# Editing a minibinder against a Methylomonas DnaJ domain protein

The target is a DnaJ domain-containing protein from Methylomonas, and the sequence used may be just one domain of it. The binding site is largely helical and mixes nonpolar side chains with charged ones.

Target sequence: MHQYKNYYDVLKVTADAPIVVIQAAFKALMQLNHPDHFEGREDESVMIAMQLREAFDVLTNPATREQYDRWLGKESGTPPEANGQQPCLNATSKQAA

Starting binder, 85 residues: SERLFEELFRLLEKAKEKLEKDEVTDEMVRRVLDLFMRVLEENPDRGSPNVKRVKKRMAYFFYRLNEKLMEKIEEEEEEEEEENQ

Computed backbone of the complex, before any changes:
Amino acid sequence: MHQYKNYYDVLKVTADAPIVVIQAAFKALMQLNHPDHFEGREDESVMIAMQLREAFDVLTNPATREQYDRWLGKESGTPPEANGQQPCLNATSKQAA
Amino acid sequence: SERLFEELFRLLEKAKEKLEKDEVTDEMVRRVLDLFMRVLEENPDRGSPNVKRVKKRMAYFFYRLNEKLMEKIEEEEEEEEEENQ
């Protein structure tokens, strides 16, 4: 089980989800995480809203989704981190010279 | 410190007005976030009324930002259905 939340996990969909399912999940998760439900923890609501939006933007654009899927499929367990520290460029530099 | 709260509240009010007119930019959102992080760093007392208000306004702003996106998607779906006339 992965410790990172990849974009598909953020939206609670499978990696083969069609765009219409991704859109429905985004809407539902927004409503479930409405700020009114965060009594005194509204900064958590901000983080969740940003995570949902980032996943949505990447996965509903065919070009960025393709890049993300390619990166994800090549990873040996190093998915992108929430803080954006993960480089995508070194996947083939290991022994392929 | 009270100046930082006042600056953030004013920026959020302006961003909210621009959001309702579809005029908010990525740069404005980043400035809002940067200022919010500075407020949190300078005010570790989570019980402060101003910190609580800022967190709440930030939460509603980002919720509304995402809600506007869904409204546009739903409008596009409705237009596609009408084209079948």

The binder meets the site mainly through helix 3, with help from helix 2. Every structure here is computed, and each effect comes from comparing predicted interfaces rather than from measurement. Each design edits the current lead, the best sequence so far. Edited positions always belong to the binder.

## Design 1: M37F + L65H

M37, in helix 2, has no lasting contact with the target, while L65, in helix 3, only grazes target R53. The variant's predicted affinity for the target increases, and it becomes the current lead.

H65 hydrogen-bonds to R53, including through the backbone, and binder I73 gains contact with target Q23. F37 finds no consistent partner in this model. A polar ring plausibly suits the arginine better than leucine does, though neither edit is tested alone.

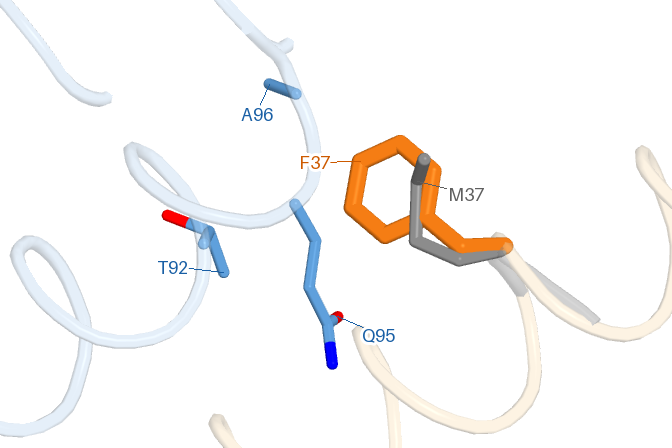
M37F near target T92, Q95 and A96, with the old binder laid onto the new pose, the old side chain gray, the new one orange and target residues blue. In every panel, a dashed line is a polar contact in that particular model; the discussion ignores those that don't recur across predictions.

## Design 2: Y63L

Y63, in helix 3, lies against target M30, H34 and P35. With Y63L, predicted binding appears diminished, so the edit is dropped.

Leucine keeps H34 and P35 but loses M30. The longer, flat tyrosine probably spans this patch in a way that a branched aliphatic side chain cannot.

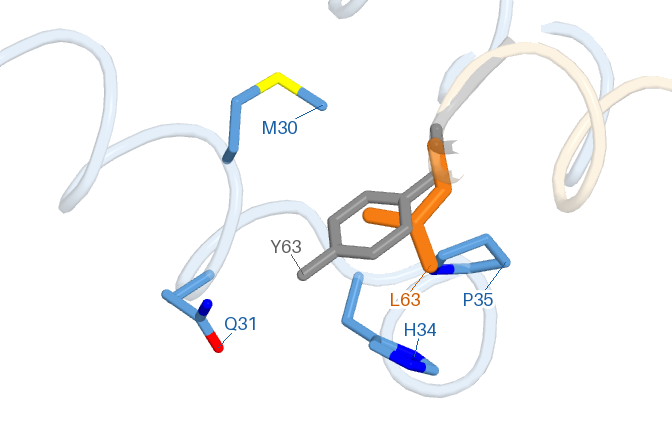
Y63L with target M30, Q31, H34 and P35.

## Design 3: E67R

E67 sits in helix 3 without a regular target partner. E67R is predicted to render the binder neither more nor less potent at binding, and the current lead stays.

The arginine just brushes target M30. Reversing the charge creates no salt bridge, which may explain why it matters so little.

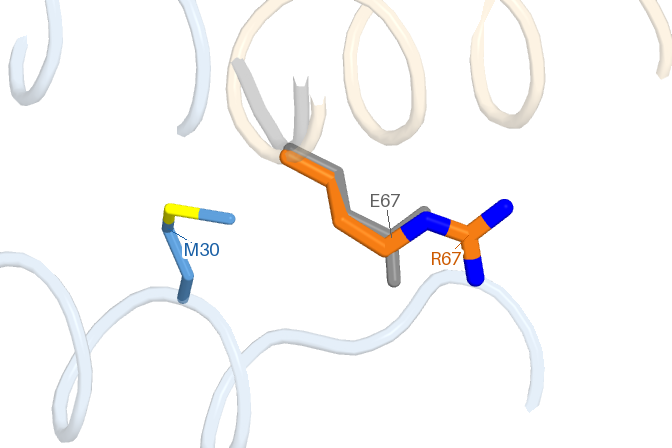
E67R with target M30.

## Design 4: D34A + Y63N

Binder D34, in helix 2, makes no sustained target contact, whereas Y63 covers target M30, H34 and P35. This variant is one to drop, as it is predicted to bind worse.

A34 stays out of the interface, and N63 retains only P35. Binder E67 now meets M30, but I73 loses Q23. Removing the aromatic ring is the likelier cause, given the result for Y63L.

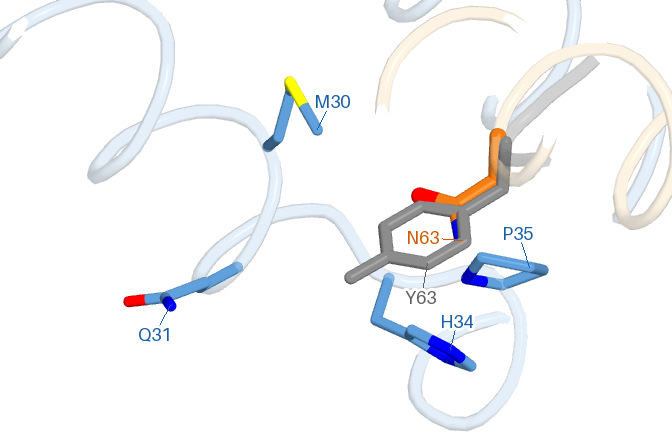
Y63N with target M30, Q31, H34 and P35.

## Design 5: R30P + L33F

Both positions are in helix 2, where R30 has no settled target contact and L33 rests on target M50. The variant is predicted to bind about as strongly as the current lead, and is not kept.

P30 adds no contact, while F33 reaches V46 as well as M50. Binder F62 gains A49 and R53. However, H65 loses a hydrogen bond to R53, and N66 loses its packing against R53 and its bond to the A49 backbone. Added nonpolar contact may roughly offset these losses.

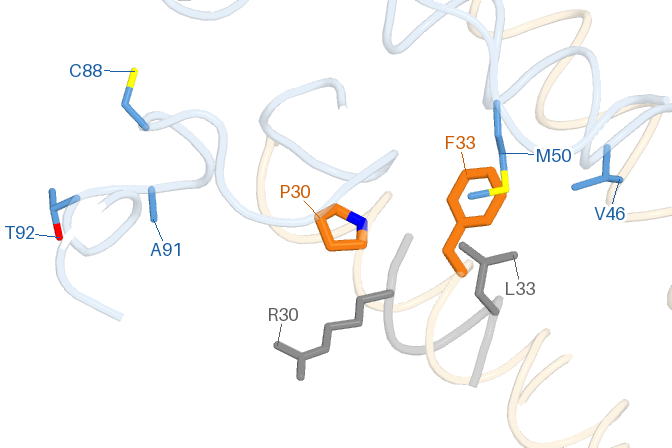
L33F and R30P with target V46, M50, C88, A91 and T92.

## Design 6: A59Q

A59, in helix 3, nestles against target P35 and E42. Relative to the current lead, A59Q makes the predicted interaction weaker, and it is discarded.

Glutamine keeps both neighbors and hydrogen-bonds to S45 and the P35 backbone, while binder K56 gains a salt bridge to E42. These gains do not explain the decline. One possibility is that the space suits a methyl group, and fitting in a longer side chain costs more than the new bonds repay.

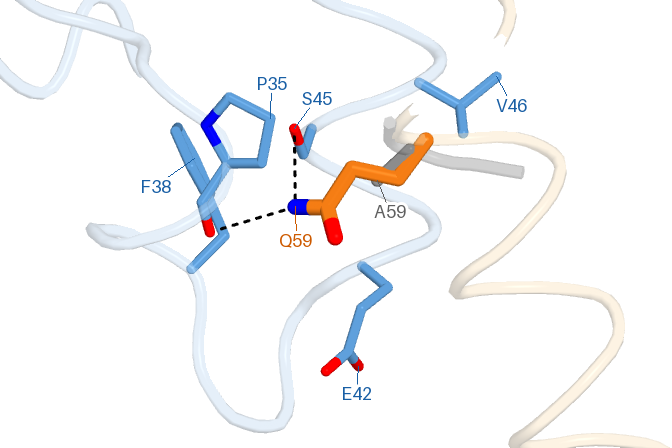
A59Q with target P35, F38, E42, S45 and V46.

## Design 7: K55N + A59Y

K55, in helix 3, lies along target D43 and forms a salt bridge with it. One turn away, A59 touches P35 and E42. The variant's predicted affinity decreases sharply, leaving the current lead in place.

The model cannot place this binder reliably, so no new contacts can be read from it. Asparagine removes the positive charge facing D43, and tyrosine may crowd the alanine's space. Either or both could be responsible.

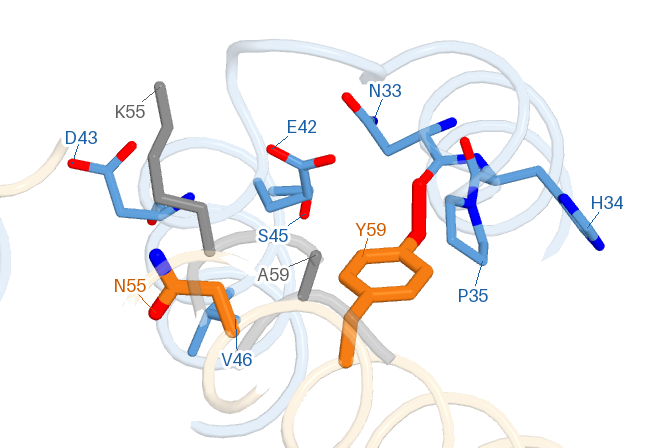
A59Y and K55N with target H34, P35, E42, D43, S45 and V46.

## Design 8: Y63S

This edit returns to the tyrosine that spans target M30, H34 and P35. In the presence of Y63S, modelled binding appears reduced, and tyrosine stays.

Serine touches only P35. Binder Y60 gains packing against D36, and I73 loses Q23. Leucine, asparagine and serine all give up M30 at this position, suggesting that the ring's reach matters and that a hydroxyl alone is no substitute.

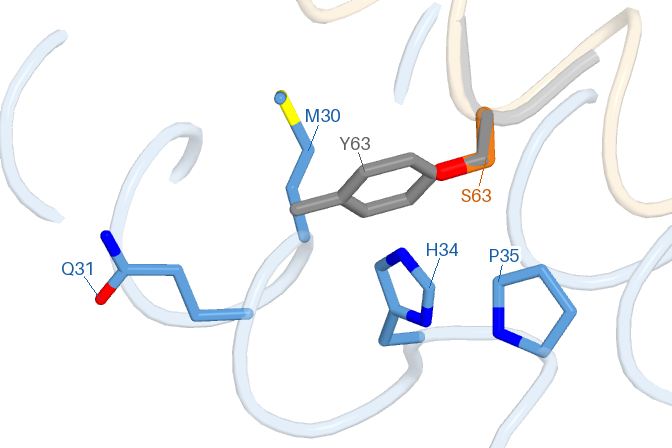
Y63S with target M30, Q31, H34 and P35.

## Design 9: F36Q + K55R

F36, in helix 2, skims target D43, the salt-bridge partner of K55. The pair is predicted to leave the binder about equally potent at binding, and is not carried forward.

Q36 has no persistent target contact. R55 preserves the salt bridge, though not the lysine's packing against D43. Either basic side chain seems able to serve this aspartate.

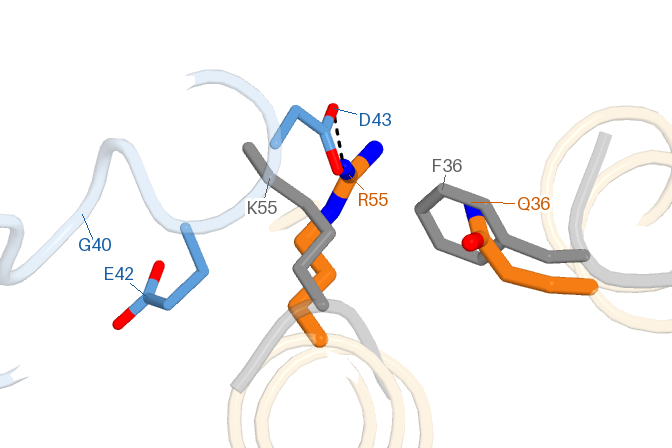
K55R and F36Q with target G40, E42 and D43.

## Design 10: F62M

F62, in helix 3, presses against target V46 and M50. The F62M variant is a keeper, predicted to bind better, and it becomes the current lead.

Methionine holds M50 but gives up V46, so its own contacts do not explain the gain. A flexible nonpolar chain may let the helices settle together more comfortably than a rigid ring does. In this lead's model, binder F36 and M58 touch V46, and F37 meets M47 and M50.

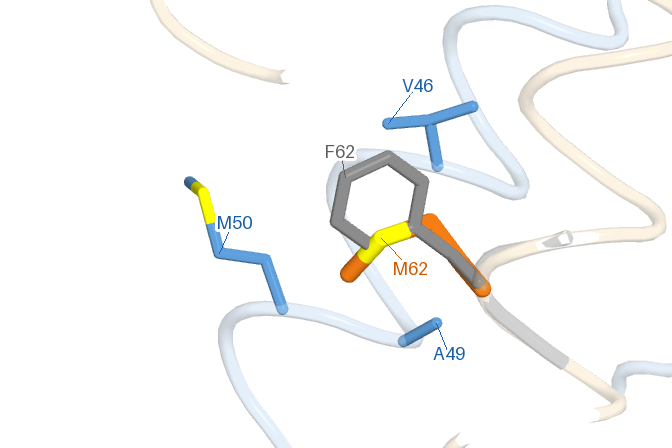
F62M with target V46, A49 and M50.

## Design 11: N66V + M70E

N66, in helix 3, contacts target F26, M30 and R53, and hydrogen-bonds to R53 and the A49 backbone. M70, a turn along, lies over F26, K27 and M30. The variant is predicted to bind far less strongly than the current lead, and is rejected.

Valine keeps the packing but cannot make the side-chain hydrogen bonds. E70 loses M30, and binder L69 loses F26 and F56. New links, including a salt bridge from binder D26 to target R53, do not compensate. Both the missing amide and a charge placed beside F26 could contribute.

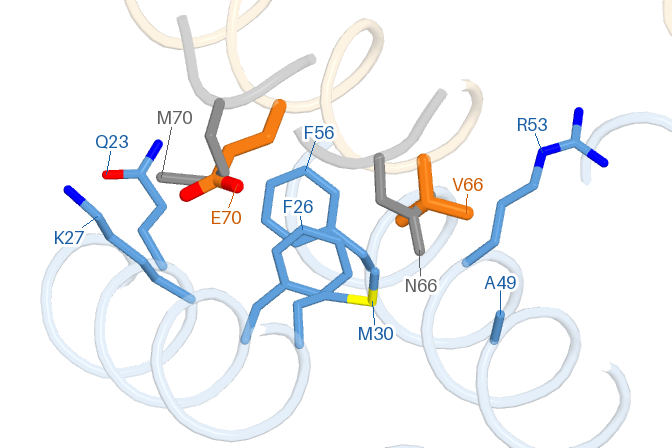
N66V and M70E with target F26, K27, M30, A49, R53 and F56.

## Design 12: N66Y

Here N66, with its hydrogen bonds to target A49 and R53, changes alone. Relative to the current lead, N66Y makes the predicted interaction much weaker, so asparagine stays.

Tyrosine touches F26, M30, A49 and R53 but makes neither bond. Binder M62 shifts from M50 to A49, and binder D26 again pairs with R53. As with valine, packing survives while hydrogen bonding disappears, which suggests that this pocket needs a compact polar group.

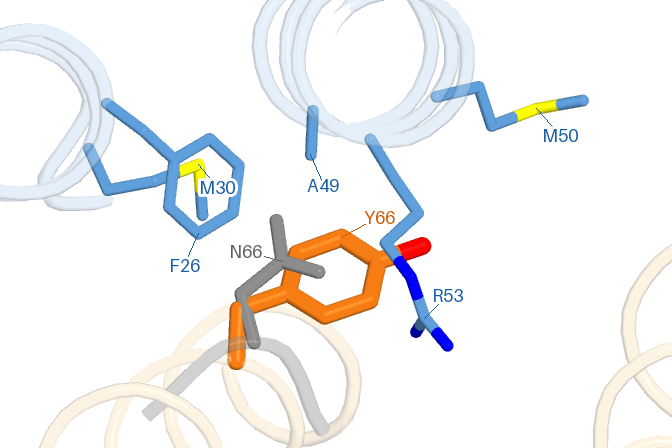
N66Y with target F26, M30, A49, M50 and R53.

## Design 13: A59R + M70F

A59 sits against target P35 and E42, and M70 against F26, K27 and M30. The variant's computed affinity falls steeply, and neither edit is kept.

R59 forms a salt bridge with E42 and hydrogen-bonds to the P35 and F38 backbones, while binder K55 loses its bond to the G40 backbone. F70 trades M30 for Q23. The blame cannot be divided, but every design that enlarges A59 has fared worse, consistent with limited room there.

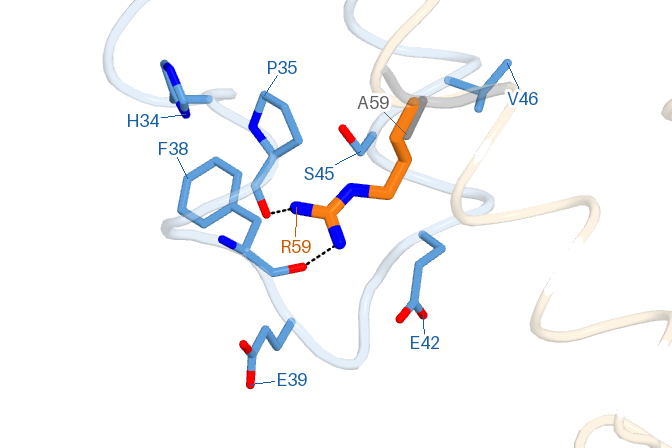
A59R with target H34, P35, F38, E42 and S45, the old binder laid onto the new pose.

## Design 14: M58L + M70L

Both methionines are in helix 3, M58 touching target V46 and M70 touching F26, K27 and M30. With these edits, predicted binding appears diminished, and the current lead stands.

Each leucine keeps its predecessor's partners. Elsewhere, binder F36 loses V46, K55 loses its bond to G40, and L69 loses F26. Branching at either position may disturb the fit of neighboring residues.

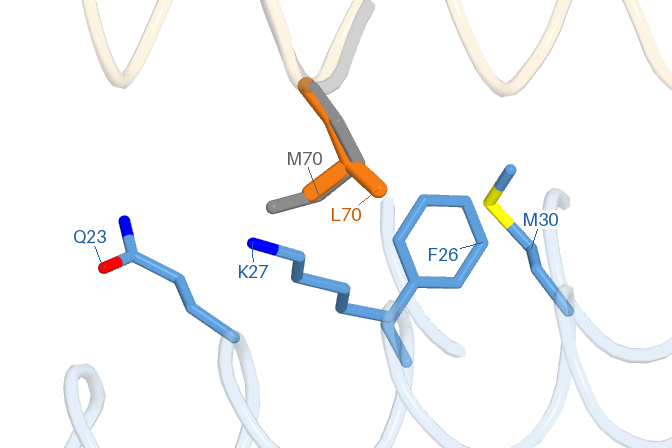
M70L with target Q23, F26, K27 and M30.

## Design 15: K14E

K14 lies in helix 1 and does not engage the target. K14E renders the binder neither more nor less potent in the prediction, so it is set aside.

Glutamate makes no lasting contact either. The position is probably too remote for its charge to matter.

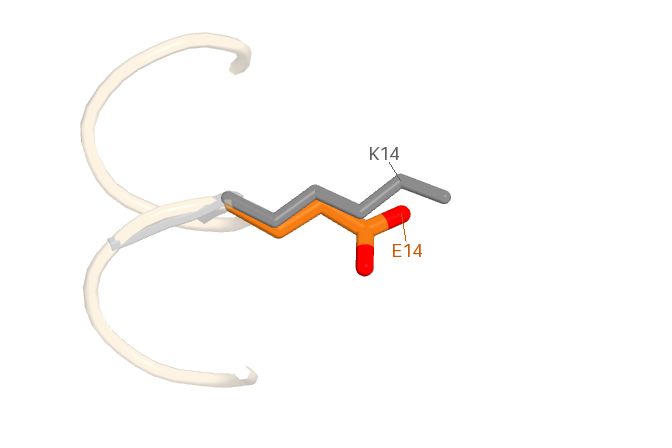
K14E, with no target residue close enough to be drawn.

## Design 16: L11A + L69H

L11, in helix 1, has no regular target contact, while L69, in helix 3, leans on target F26, R53 and F56. The predicted verdict is no gain, no loss, and the current lead is unchanged.

A11 remains out of contact. H69 gives up F26, keeps R53 and F56, and adds a hydrogen bond to R53, while binder M70 picks up F56. The new interactions may balance the lost packing.

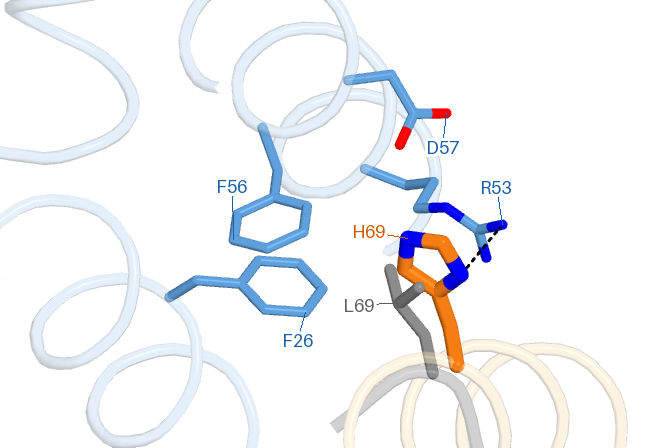
L69H with target F26, R53, F56 and D57.

## Design 17: D34S

Binder D34, in helix 2, has no consistent target partner. The D34S variant is predicted to bind about as strongly as the current lead, and is not adopted.

Serine also stays clear of the target. This tolerance supports the inference that Y63N drives the decline in design 4.

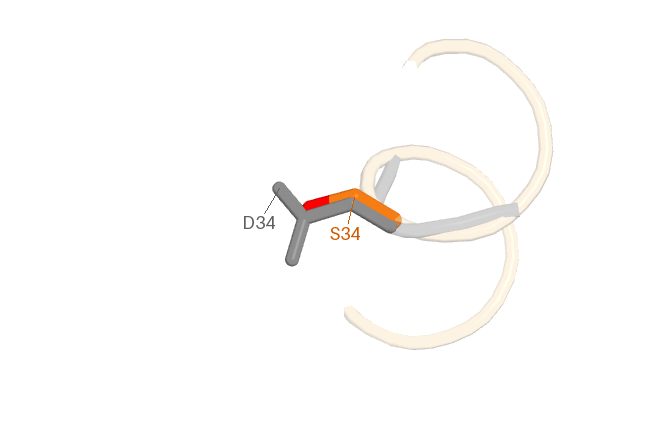
D34S, with no target residue close enough to be drawn.

## The best design and what the target wants

The best is design 10, which carries M37F + F62M + L65H. It is predicted to bind far better than the starting binder, with a confidently modelled interface.

Final sequence: SERLFEELFRLLEKAKEKLEKDEVTDEMVRRVLDLFFRVLEENPDRGSPNVKRVKKRMAYFMYRHNEKLMEKIEEEEEEEEEENQ

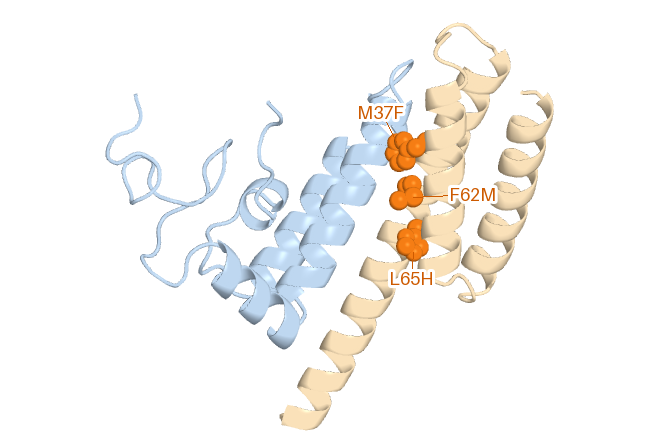
The final complex, with the target pale blue, the binder pale orange and the side chains that differ from the start as orange spheres.

The predictions favor an interface carried by helix 3, with specific chemistry at a few binder positions. Position 66 wants a compact amide that hydrogen-bonds to target R53 and the A49 backbone. Position 63 wants a tyrosine spanning M30, H34 and P35, and position 59 a small alanine against P35 and E42. At 62, flexible methionine beats phenylalanine against M50.

With less certainty, because these edits come in pairs, the predictions favor histidine at 65 beside R53, phenylalanine at 37, a basic residue at 55 facing D43, and methionines at 58 and 70. Position 69 accepts leucine or histidine. Binder Y60, I73 and E74 also contact the target, but are untested.

The changes to avoid are enlarging A59, shrinking Y63 and replacing N66 with a hydrophobic or bulky residue. Charge changes at 14, 34 and 67 bring no predicted benefit. On this target, the predictions appear to reward a close fit more than extra contacts.